Student: The target is poly(A) polymerase from Bacillota: MKLSNIDQVNEFLNVVKECKGDVYLTSPQGDKFNLKSNFSQYIAMGALLGNHGDDLELWCDDKEDEARFLNFFNKHPEV

The starting antibody Fv is: VH: QVQLVQSGAEVKKPGASVKVSCKAFGYTDTDYIIHWVRQAPGQGLEWVGWIDTKYGYTNYAQKFQGRVTMTRDTSISTAYMELSRLRSDDTAVYYCARTDDEIPGMGIWGQGTMVTVSS VL: DIQMTQSPSSVSASVGDRVTIACRASESVYNYLNWYQQRPGKAPQLLIYAASNLHSGVPSRFSGSGSGTDFTLTINSLQPEDFATYYCQQDYYGIVTFGGGTKLEIK

Predicted structure:
Amino acid sequence: MKLSNIDQVNEFLNVVKECKGDVYLTSPQGDKFNLKSNFSQYIAMGALLGNHGDDLELWCDDKEDEARFLNFFNKHPEV
Amino acid sequence: QVQLVQSGAEVKKPGASVKVSCKAFGYTDTDYIIHWVRQAPGQGLEWVGWIDTKYGYTNYAQKFQGRVTMTRDTSISTAYMELSRLRSDDTAVYYCARTDDEIPGMGIWGQGTMVTVSS
Amino acid sequence: DIQMTQSPSSVSASVGDRVTIACRASESVYNYLNWYQQRPGKAPQLLIYAASNLHSGVPSRFSGSGSGTDFTLTINSLQPEDFATYYCQQDYYGIVTFGGGTKLEIK
Repeated sequence: MKLSNIDQVNEFLNVVKECKGDVYLTSPQGDKFNLKSNFSQYIAMGALLGNHGDDLELWCDDKEDEARFLNFFNKHPEV
Repeated sequence: QVQLVQSGAEVKKPGASVKVSCKAFGYTDTDYIIHWVRQAPGQGLEWVGWIDTKYGYTNYAQKFQGRVTMTRDTSISTAYMELSRLRSDDTAVYYCARTDDEIPGMGIWGQGTMVTVSS
Repeated sequence: DIQMTQSPSSVSASVGDRVTIACRASESVYNYLNWYQQRPGKAPQLLIYAASNLHSGVPSRFSGSGSGTDFTLTINSLQPEDFATYYCQQDYYGIVTFGGGTKLEIK
């Protein structure tokens, strides 16, 4: 996932806010960043803004939450 | 227990750059955020940005984008803030402060570094 | 950016008084709101984190409340050492903003 600017990051995180379950960004190295954890939010923001998000994968604990990201990904096909 | 100690006061001319250091002392794990916060004389607190010590990721306030660079050297537990193209309204005390996964917010602060920019 | 508005900008009070300081965010910051005390000539010190949690060593006369956009710091039975400037600060998703500060002066 690649987010190009702070506005795209904020829009993505607004979808996370609406999720019922936990939402993670996971790295190939095994790191997990729970986007609902304050400290992990710092790290995730730094990674996404620094263009290090290409290898990060989105994971939702609640399957219903996966659909909430559909509109975001449709609006931003480059992500 | 954990202390942040900053480098000494600096006097600079407009157009120059300044680099302030923030060294962590005491028992600490490797994964925390160092913020930089400034305060002009008689004014409030203004966030400049942060760097994380594990990955080296940064986030800068929009006002400072393009003029600030934050780095760290994990081997000596030290974070740095470099501000370029200085102008007189950059005169302030610059603090470093730490956030970690245990306590949200800035729980540990350095003593501050006065940076004076004058002709 | 989320703007933080503090009120009042200053307040005069006597030892033993109850003082309330307000902080309003321009959009929801949930509970990611912290309060700091700064005595003259000193670095700020964390008082309250996550809207309502007292930081270690902070006297129980301090309390924080609120969520979303409206937050309050309350000092019960004001002591001489409480005359300082107080700042709120949000750090929602690692984007940090401070309020303008509230100077608490002795009457």

Tutor: Every structure and outcome here is a prediction, and none rests on a measurement.

Student: Numbering each chain sequentially, with HC for heavy and LC for light, what does HC I33->L + HC N59->H do?

Tutor: HC I33 rests against target F39 and Y42, while HC N59 grazes target M45. The mutant ranks far lower, with no reliable placement on the target. Leucine's different branching may fit poorly against those rings, but either mutation could be responsible. The starting design remains our template.

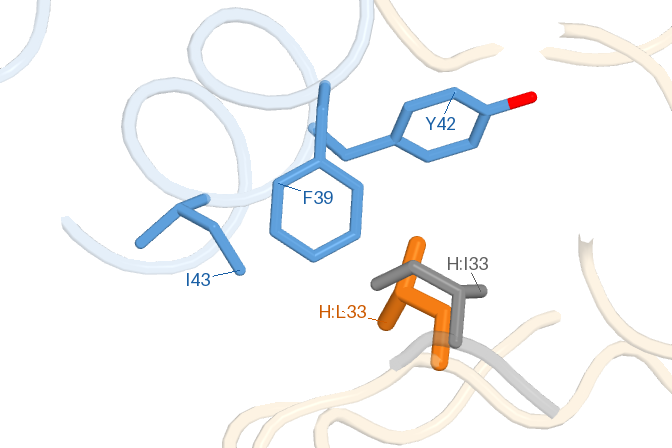
HC I33->L overlaid on the template's pose near target F39, Y42 and I43, with the old side chain gray, the new one orange and target residues blue. The close-ups each come from a single predicted structure, whose polar contacts are dashed; the text follows the consensus of the predictions, so the two can differ.

Student: LC I95 touches target I6 and M45. What about LC I95->M?

Tutor: It is predicted to be harmless but brings no gain, so the template stays. Methionine loses target I6 and keeps M45, suggesting that another hydrophobic side chain can serve here.

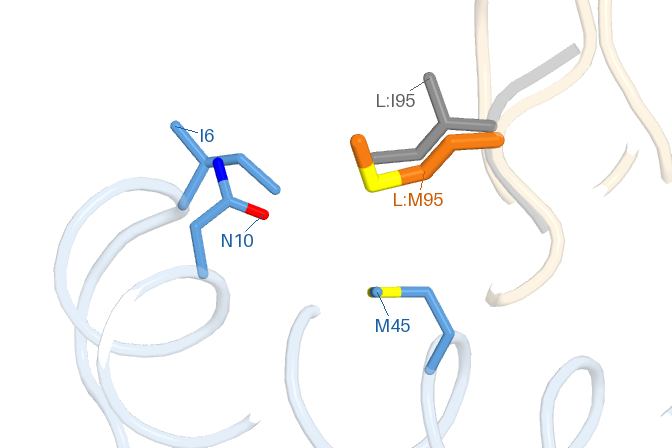
LC I95->M beside target I6, N10 and M45.

Student: And LC D91->W + LC Y93->E?

Tutor: LC D91 lies against target Y42 and hydrogen-bonds to it. LC Y93 contacts target L13 and Q41 and bonds to the L35 backbone. This is a much poorer predicted binder, with no dependable pose. Tryptophan may crowd target Y42, while glutamate would put charge beside a hydrophobic patch.

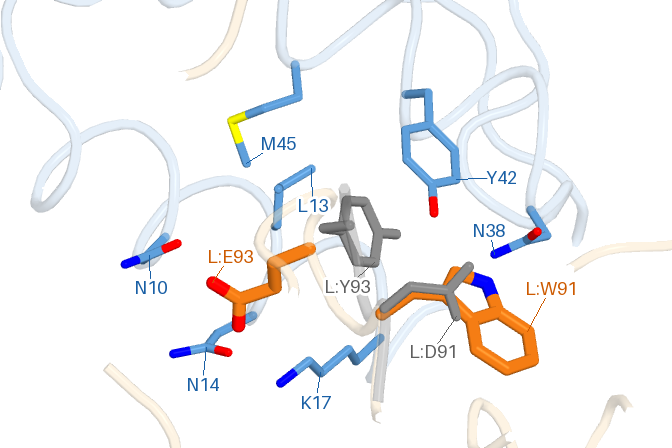
LC D91->W + LC Y93->E on the template's pose, near target L13, N38 and Y42.

Student: What if those same residues change as LC D91->N + LC Y93->W?

Tutor: The ranking is about level, and neither is adopted. LC N91 retains the hydrogen bond to target Y42 and adds bonds to N38. LC W93 spreads over target L13, V16, L35 and Q41, though LC Y32 loses its bond to target Q41. A small polar residue and an aromatic one apparently preserve the chemistry these positions need.

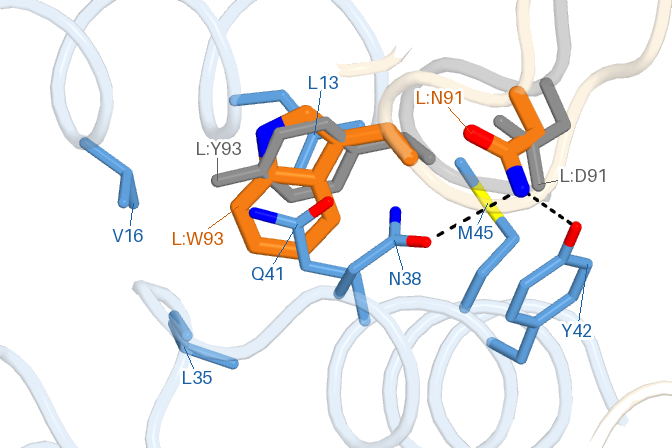
LC D91->N + LC Y93->W among target L13, V16, L35, N38, Q41 and Y42.

Student: HC W50 leans on target Y42, and LC Y92 just reaches target K17. How does HC W50->V + LC Y92->W fare?

Tutor: It ranks far lower and has no trustworthy pose. Valine may leave a gap where the broad tryptophan ring lay, though the added bulk at LC 92 could also matter.

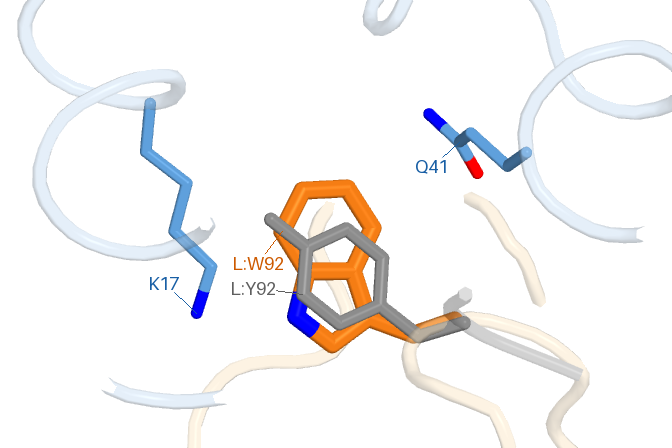
LC Y92->W on the template's pose, near target K17 and Q41.

Student: What happens with HC D31->Y + LC Y30->N?

Tutor: HC D31 contacts target F39, and LC Y30 contacts target K17. The pair is predicted to be neutral, leaving the template unchanged. HC Y31 reaches target I43 as well as F39, while LC N30 has no lasting contact. A gain and a loss may cancel, or both may matter little.

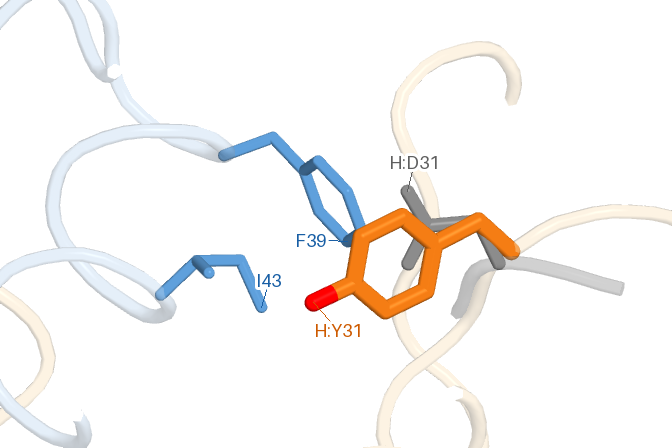
HC D31->Y beside target F39 and I43.

Student: How about HC D101->E + LC Y93->F?

Tutor: HC D101 sits against target F39, and LC Y93 meets target L13, Q41 and the L35 backbone. This mutant is a better predicted binder and becomes the template. HC E101 still touches target F39. LC F93 gives up the hydrogen bond to target L35 but nestles among L13, L35, Q41 and M45, its own backbone bonding to Q41. Removing the hydroxyl plausibly suits this largely nonpolar patch, although the glutamate may contribute too.

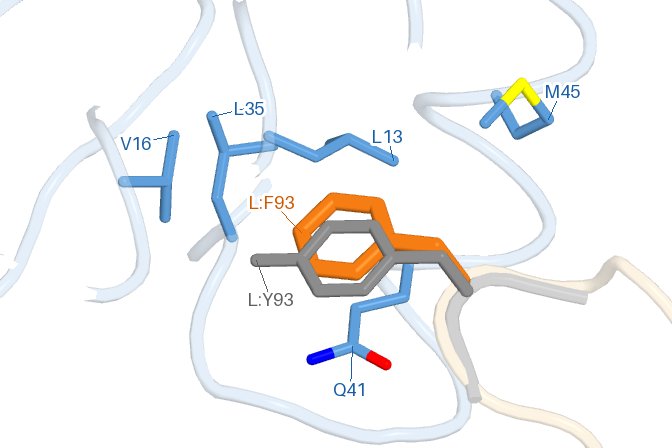
LC Y93->F among target L13, V16, L35, Q41 and M45.

Student: From that template, what does HC W50->M + HC Y55->K do?

Tutor: HC W50 contacts target Y42, while HC Y55 covers target F33 and I43 and hydrogen-bonds to target D31. The pair is predicted to be very harmful, and no convincing pose emerges. Lysine might seem a good partner for that aspartate, but flexible chains probably cannot replace the flat surfaces of these rings.

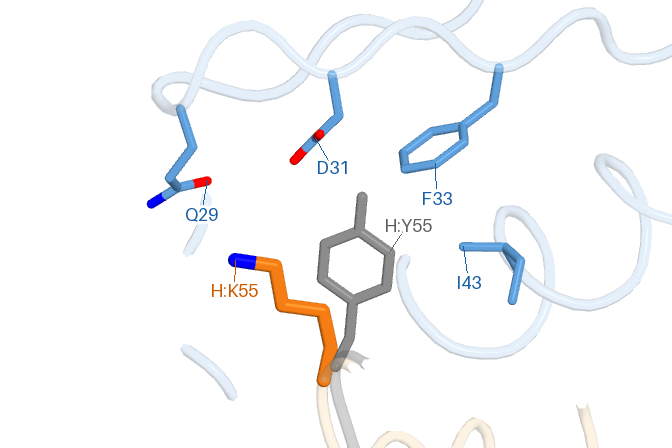
HC Y55->K on the template's pose, near target D31, F33 and I43.

Student: LC S28 skims target K17, and LC Y32 touches target N38 and bonds to Q41. What of LC S28->E + LC Y32->A?

Tutor: It ranks about the same and is not carried forward. LC E28 makes a backbone hydrogen bond with target K17, LC A32 falls out of steady contact, and HC P104 now meets target N38. The tyrosine seems dispensable, at least with these compensations.

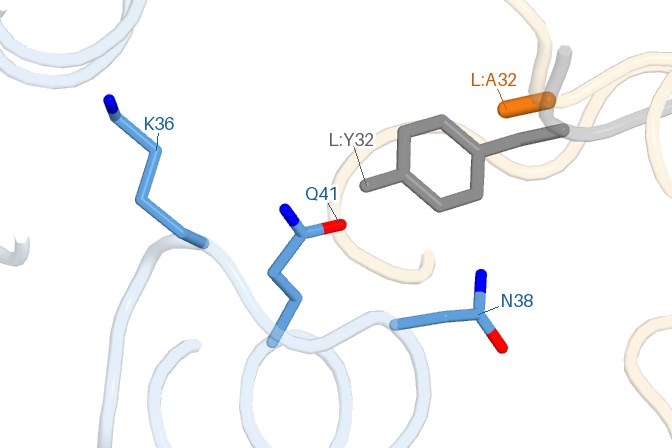
LC Y32->A near target K36, N38 and Q41.

Student: And LC Y32->W + LC Y92->G?

Tutor: That changes the same tyrosine along with LC Y92, which rests on target K17 in this template. The mutant ranks lower. LC W32 keeps target N38 but loses the bond to Q41, and LC G92 makes only a backbone bond to target K17. LC F93 also loses target L35 and M45, so glycine may loosen the loop that positions it.

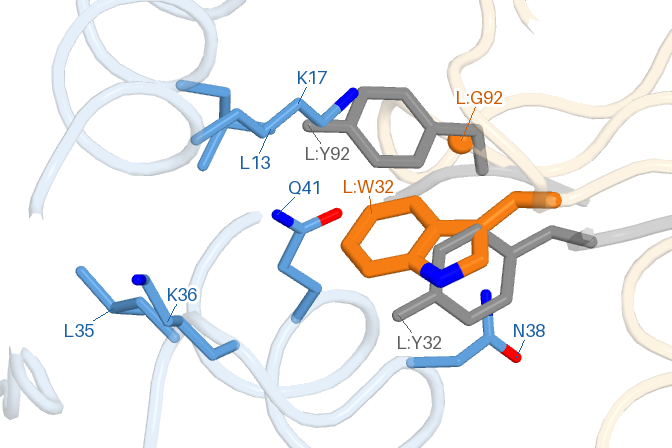
LC Y32->W + LC Y92->G near target K17, L35, N38 and Q41.

Student: What comes of HC Y57->K + LC F93->Y?

Tutor: HC Y57 lies across target I43, G46, A47 and H52, and LC F93 occupies the patch around target L13. This is a far poorer predicted binder whose placement is uncertain. Since the starting design accommodates tyrosine at LC 93, losing the HC 57 ring is the likelier cause, though it is not tested alone.

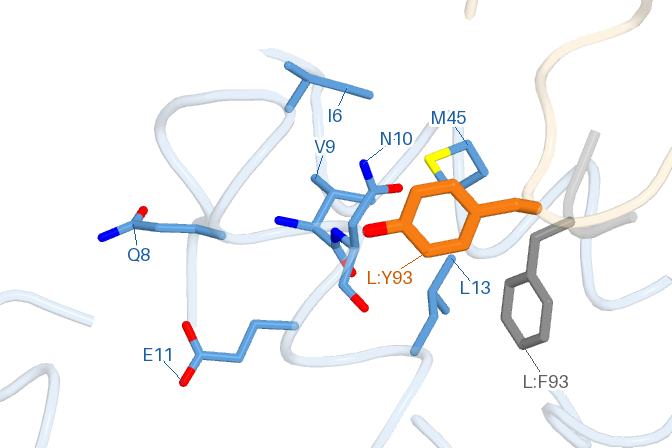
LC F93->Y on the template's pose, near target V9, L13 and M45.

Student: LC G94 brushes target Y42, and LC I95 contacts target M45. How does LC G94->Y + LC I95->L rank?

Tutor: Far lower, without a credible pose. LC 95 tolerates methionine in the starting design, so suspicion falls more on replacing glycine, whose small size or backbone freedom may shape this loop.

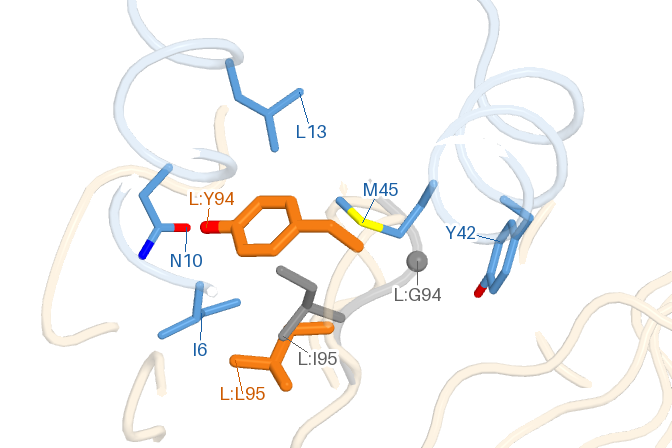
LC G94->Y + LC I95->L on the template's pose, near target I6, Y42 and M45.

Student: What about HC W50->P + LC G94->Y, where both original residues adjoin target Y42?

Tutor: That is predicted to be severely harmful, and its contacts cannot be assigned reliably. Proline removes the aromatic surface and may distort the backbone, on top of any cost of losing the glycine.

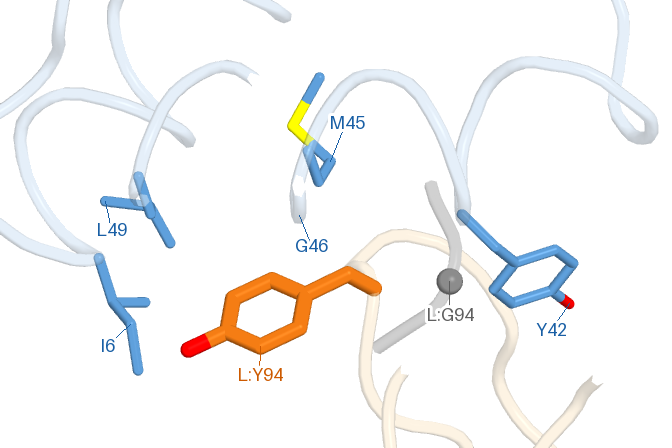
LC G94->Y near target Y42, M45, G46 and L49.

Student: HC D52 touches target I43, while HC G56 has no stable contact. What does HC D52->Y + HC G56->D give?

Tutor: It ranks higher and becomes the template. HC Y52 contacts target F33, F39 and I43, while HC D56 still has no steady partner. The pose shifts: HC I33 gains target I43, HC Y57 takes over the hydrogen bond to target D31 from HC Y55, and HC H35 and HC W50 ease away from target Y42. A ring probably suits that hydrophobic cluster better than a carboxylate, but HC D56 could act through loop shape.

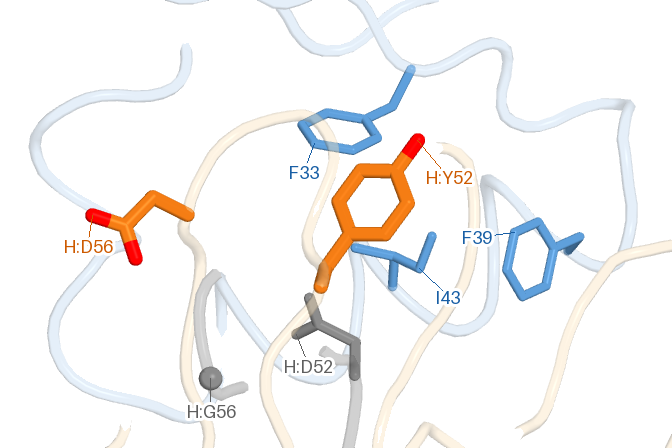
HC D52->Y + HC G56->D with target F33, F39 and I43.

Student: And LC E27->M by itself?

Tutor: LC E27 only grazes target I6. The mutation is predicted to be helpful and joins the template. Methionine settles against target I6, probably because its nonpolar chain matches isoleucine better than a charged group does.

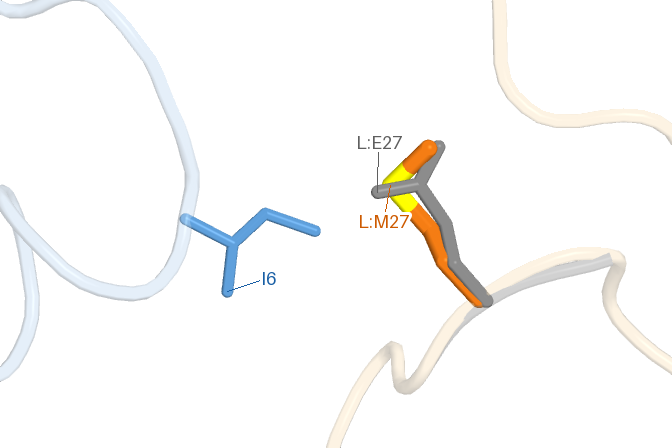
LC E27->M beside target I6, with the earlier binder laid onto the new pose.

Student: HC H35 now sits at the fringe of target Y42, and HC T99 at the fringe of target F39. What about HC H35->M + HC T99->W?

Tutor: It is a poorer predicted binder. Yet HC M35 presses against target Y42, and HC W99 against target F39 and Y42, so the contacts do not explain the drop.

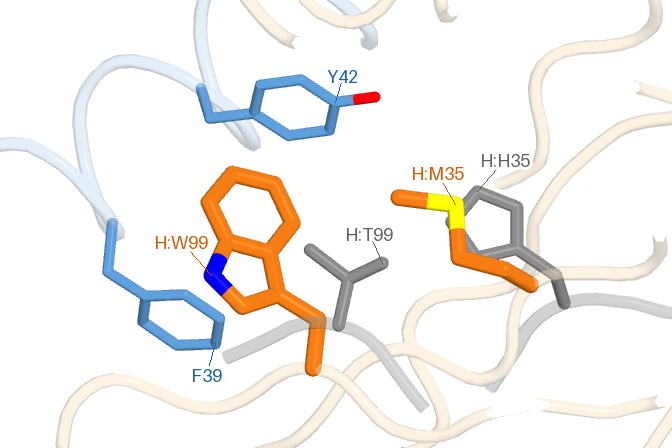
HC H35->M + HC T99->W beside target F39 and Y42.

Student: How does HC Y32->A + HC D100->S compare?

Tutor: Both original residues lightly touch target F39. The mutant ranks lower, although their replacements do the same. The pose moves, giving HC K54 a salt bridge to target D31 but taking HC Y52 and HC Y55 off target F33, and HC I33 off target I43. The original residues may support the hydrophobic fit indirectly.

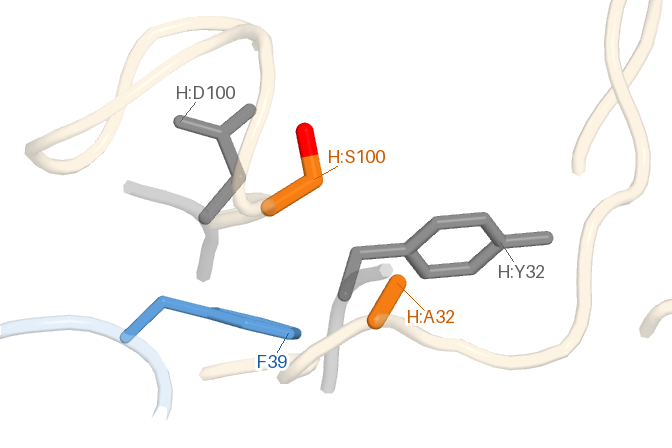
HC Y32->A + HC D100->S near target F39.

Student: In this template HC W50 lies against target I43 and G46. What does HC W50->Y do?

Tutor: It is predicted to be harmful. HC Y50 only skims target Y42, I43 and G46, suggesting that the smaller ring cannot fill tryptophan's space.

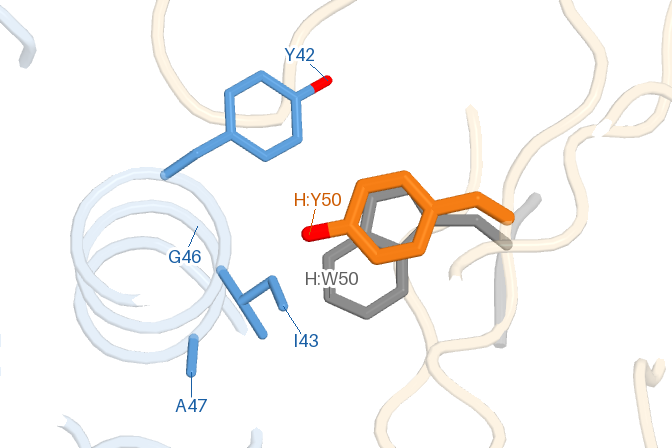
HC W50->Y near target Y42, I43, G46 and A47.

Student: Which design ranks highest overall?

Tutor: The one carrying HC D52->Y + HC G56->D + HC D101->E + LC E27->M + LC Y93->F. It is a far better predicted binder than the start, with moderate confidence in its modelled interface. Its sequence is: VH: QVQLVQSGAEVKKPGASVKVSCKAFGYTDTDYIIHWVRQAPGQGLEWVGWIYTKYDYTNYAQKFQGRVTMTRDTSISTAYMELSRLRSDDTAVYYCARTDEEIPGMGIWGQGTMVTVSS VL: DIQMTQSPSSVSASVGDRVTIACRASMSVYNYLNWYQQRPGKAPQLLIYAASNLHSGVPSRFSGSGSGTDFTLTINSLQPEDFATYYCQQDYFGIVTFGGGTKLEIK

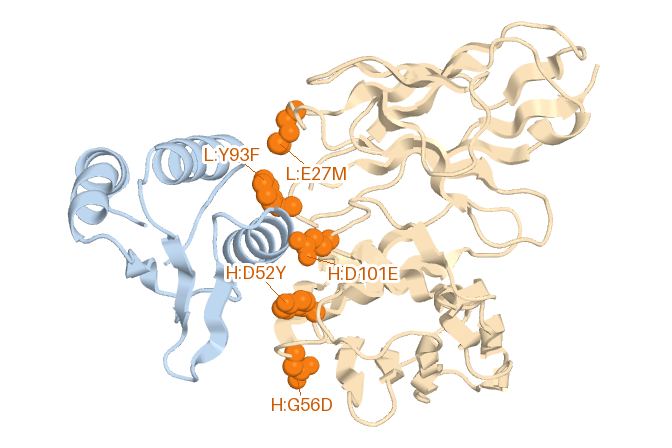
The whole final complex, with the target pale blue, the binder pale orange and side chains that differ from the start as orange spheres.

Student: So what does this target want from a binder?

Tutor: The predictions favor aromatic and nonpolar side chains over its hydrophobic surface, edged with hydrogen bonds. HC Y52, HC Y55 and HC Y57 gather around target F33, with HC Y57 also bonding to target D31. HC I33 meets target F39, Y42 and I43. Tryptophan is favored at HC 50, against target I43 and G46: every mutant replacing it ranks lower, though only tyrosine is tested alone.

In the light chain, they favor a small polar residue at LC 91 to bond with target Y42, phenylalanine at LC 93 against target L13 and M45, and methionine at LC 27 against target I6. In the final pose, LC Y30 and LC Y92 also touch target I6 and hydrogen-bond to target N10.

The warnings come from paired mutations, so they are less certain. The predictions disfavor charges in place of the rings at HC 55, HC 57 or LC 93, bulky residues at LC 91, LC 94 or HC 99, and trimming HC Y32 and HC D100 merely because they make little contact.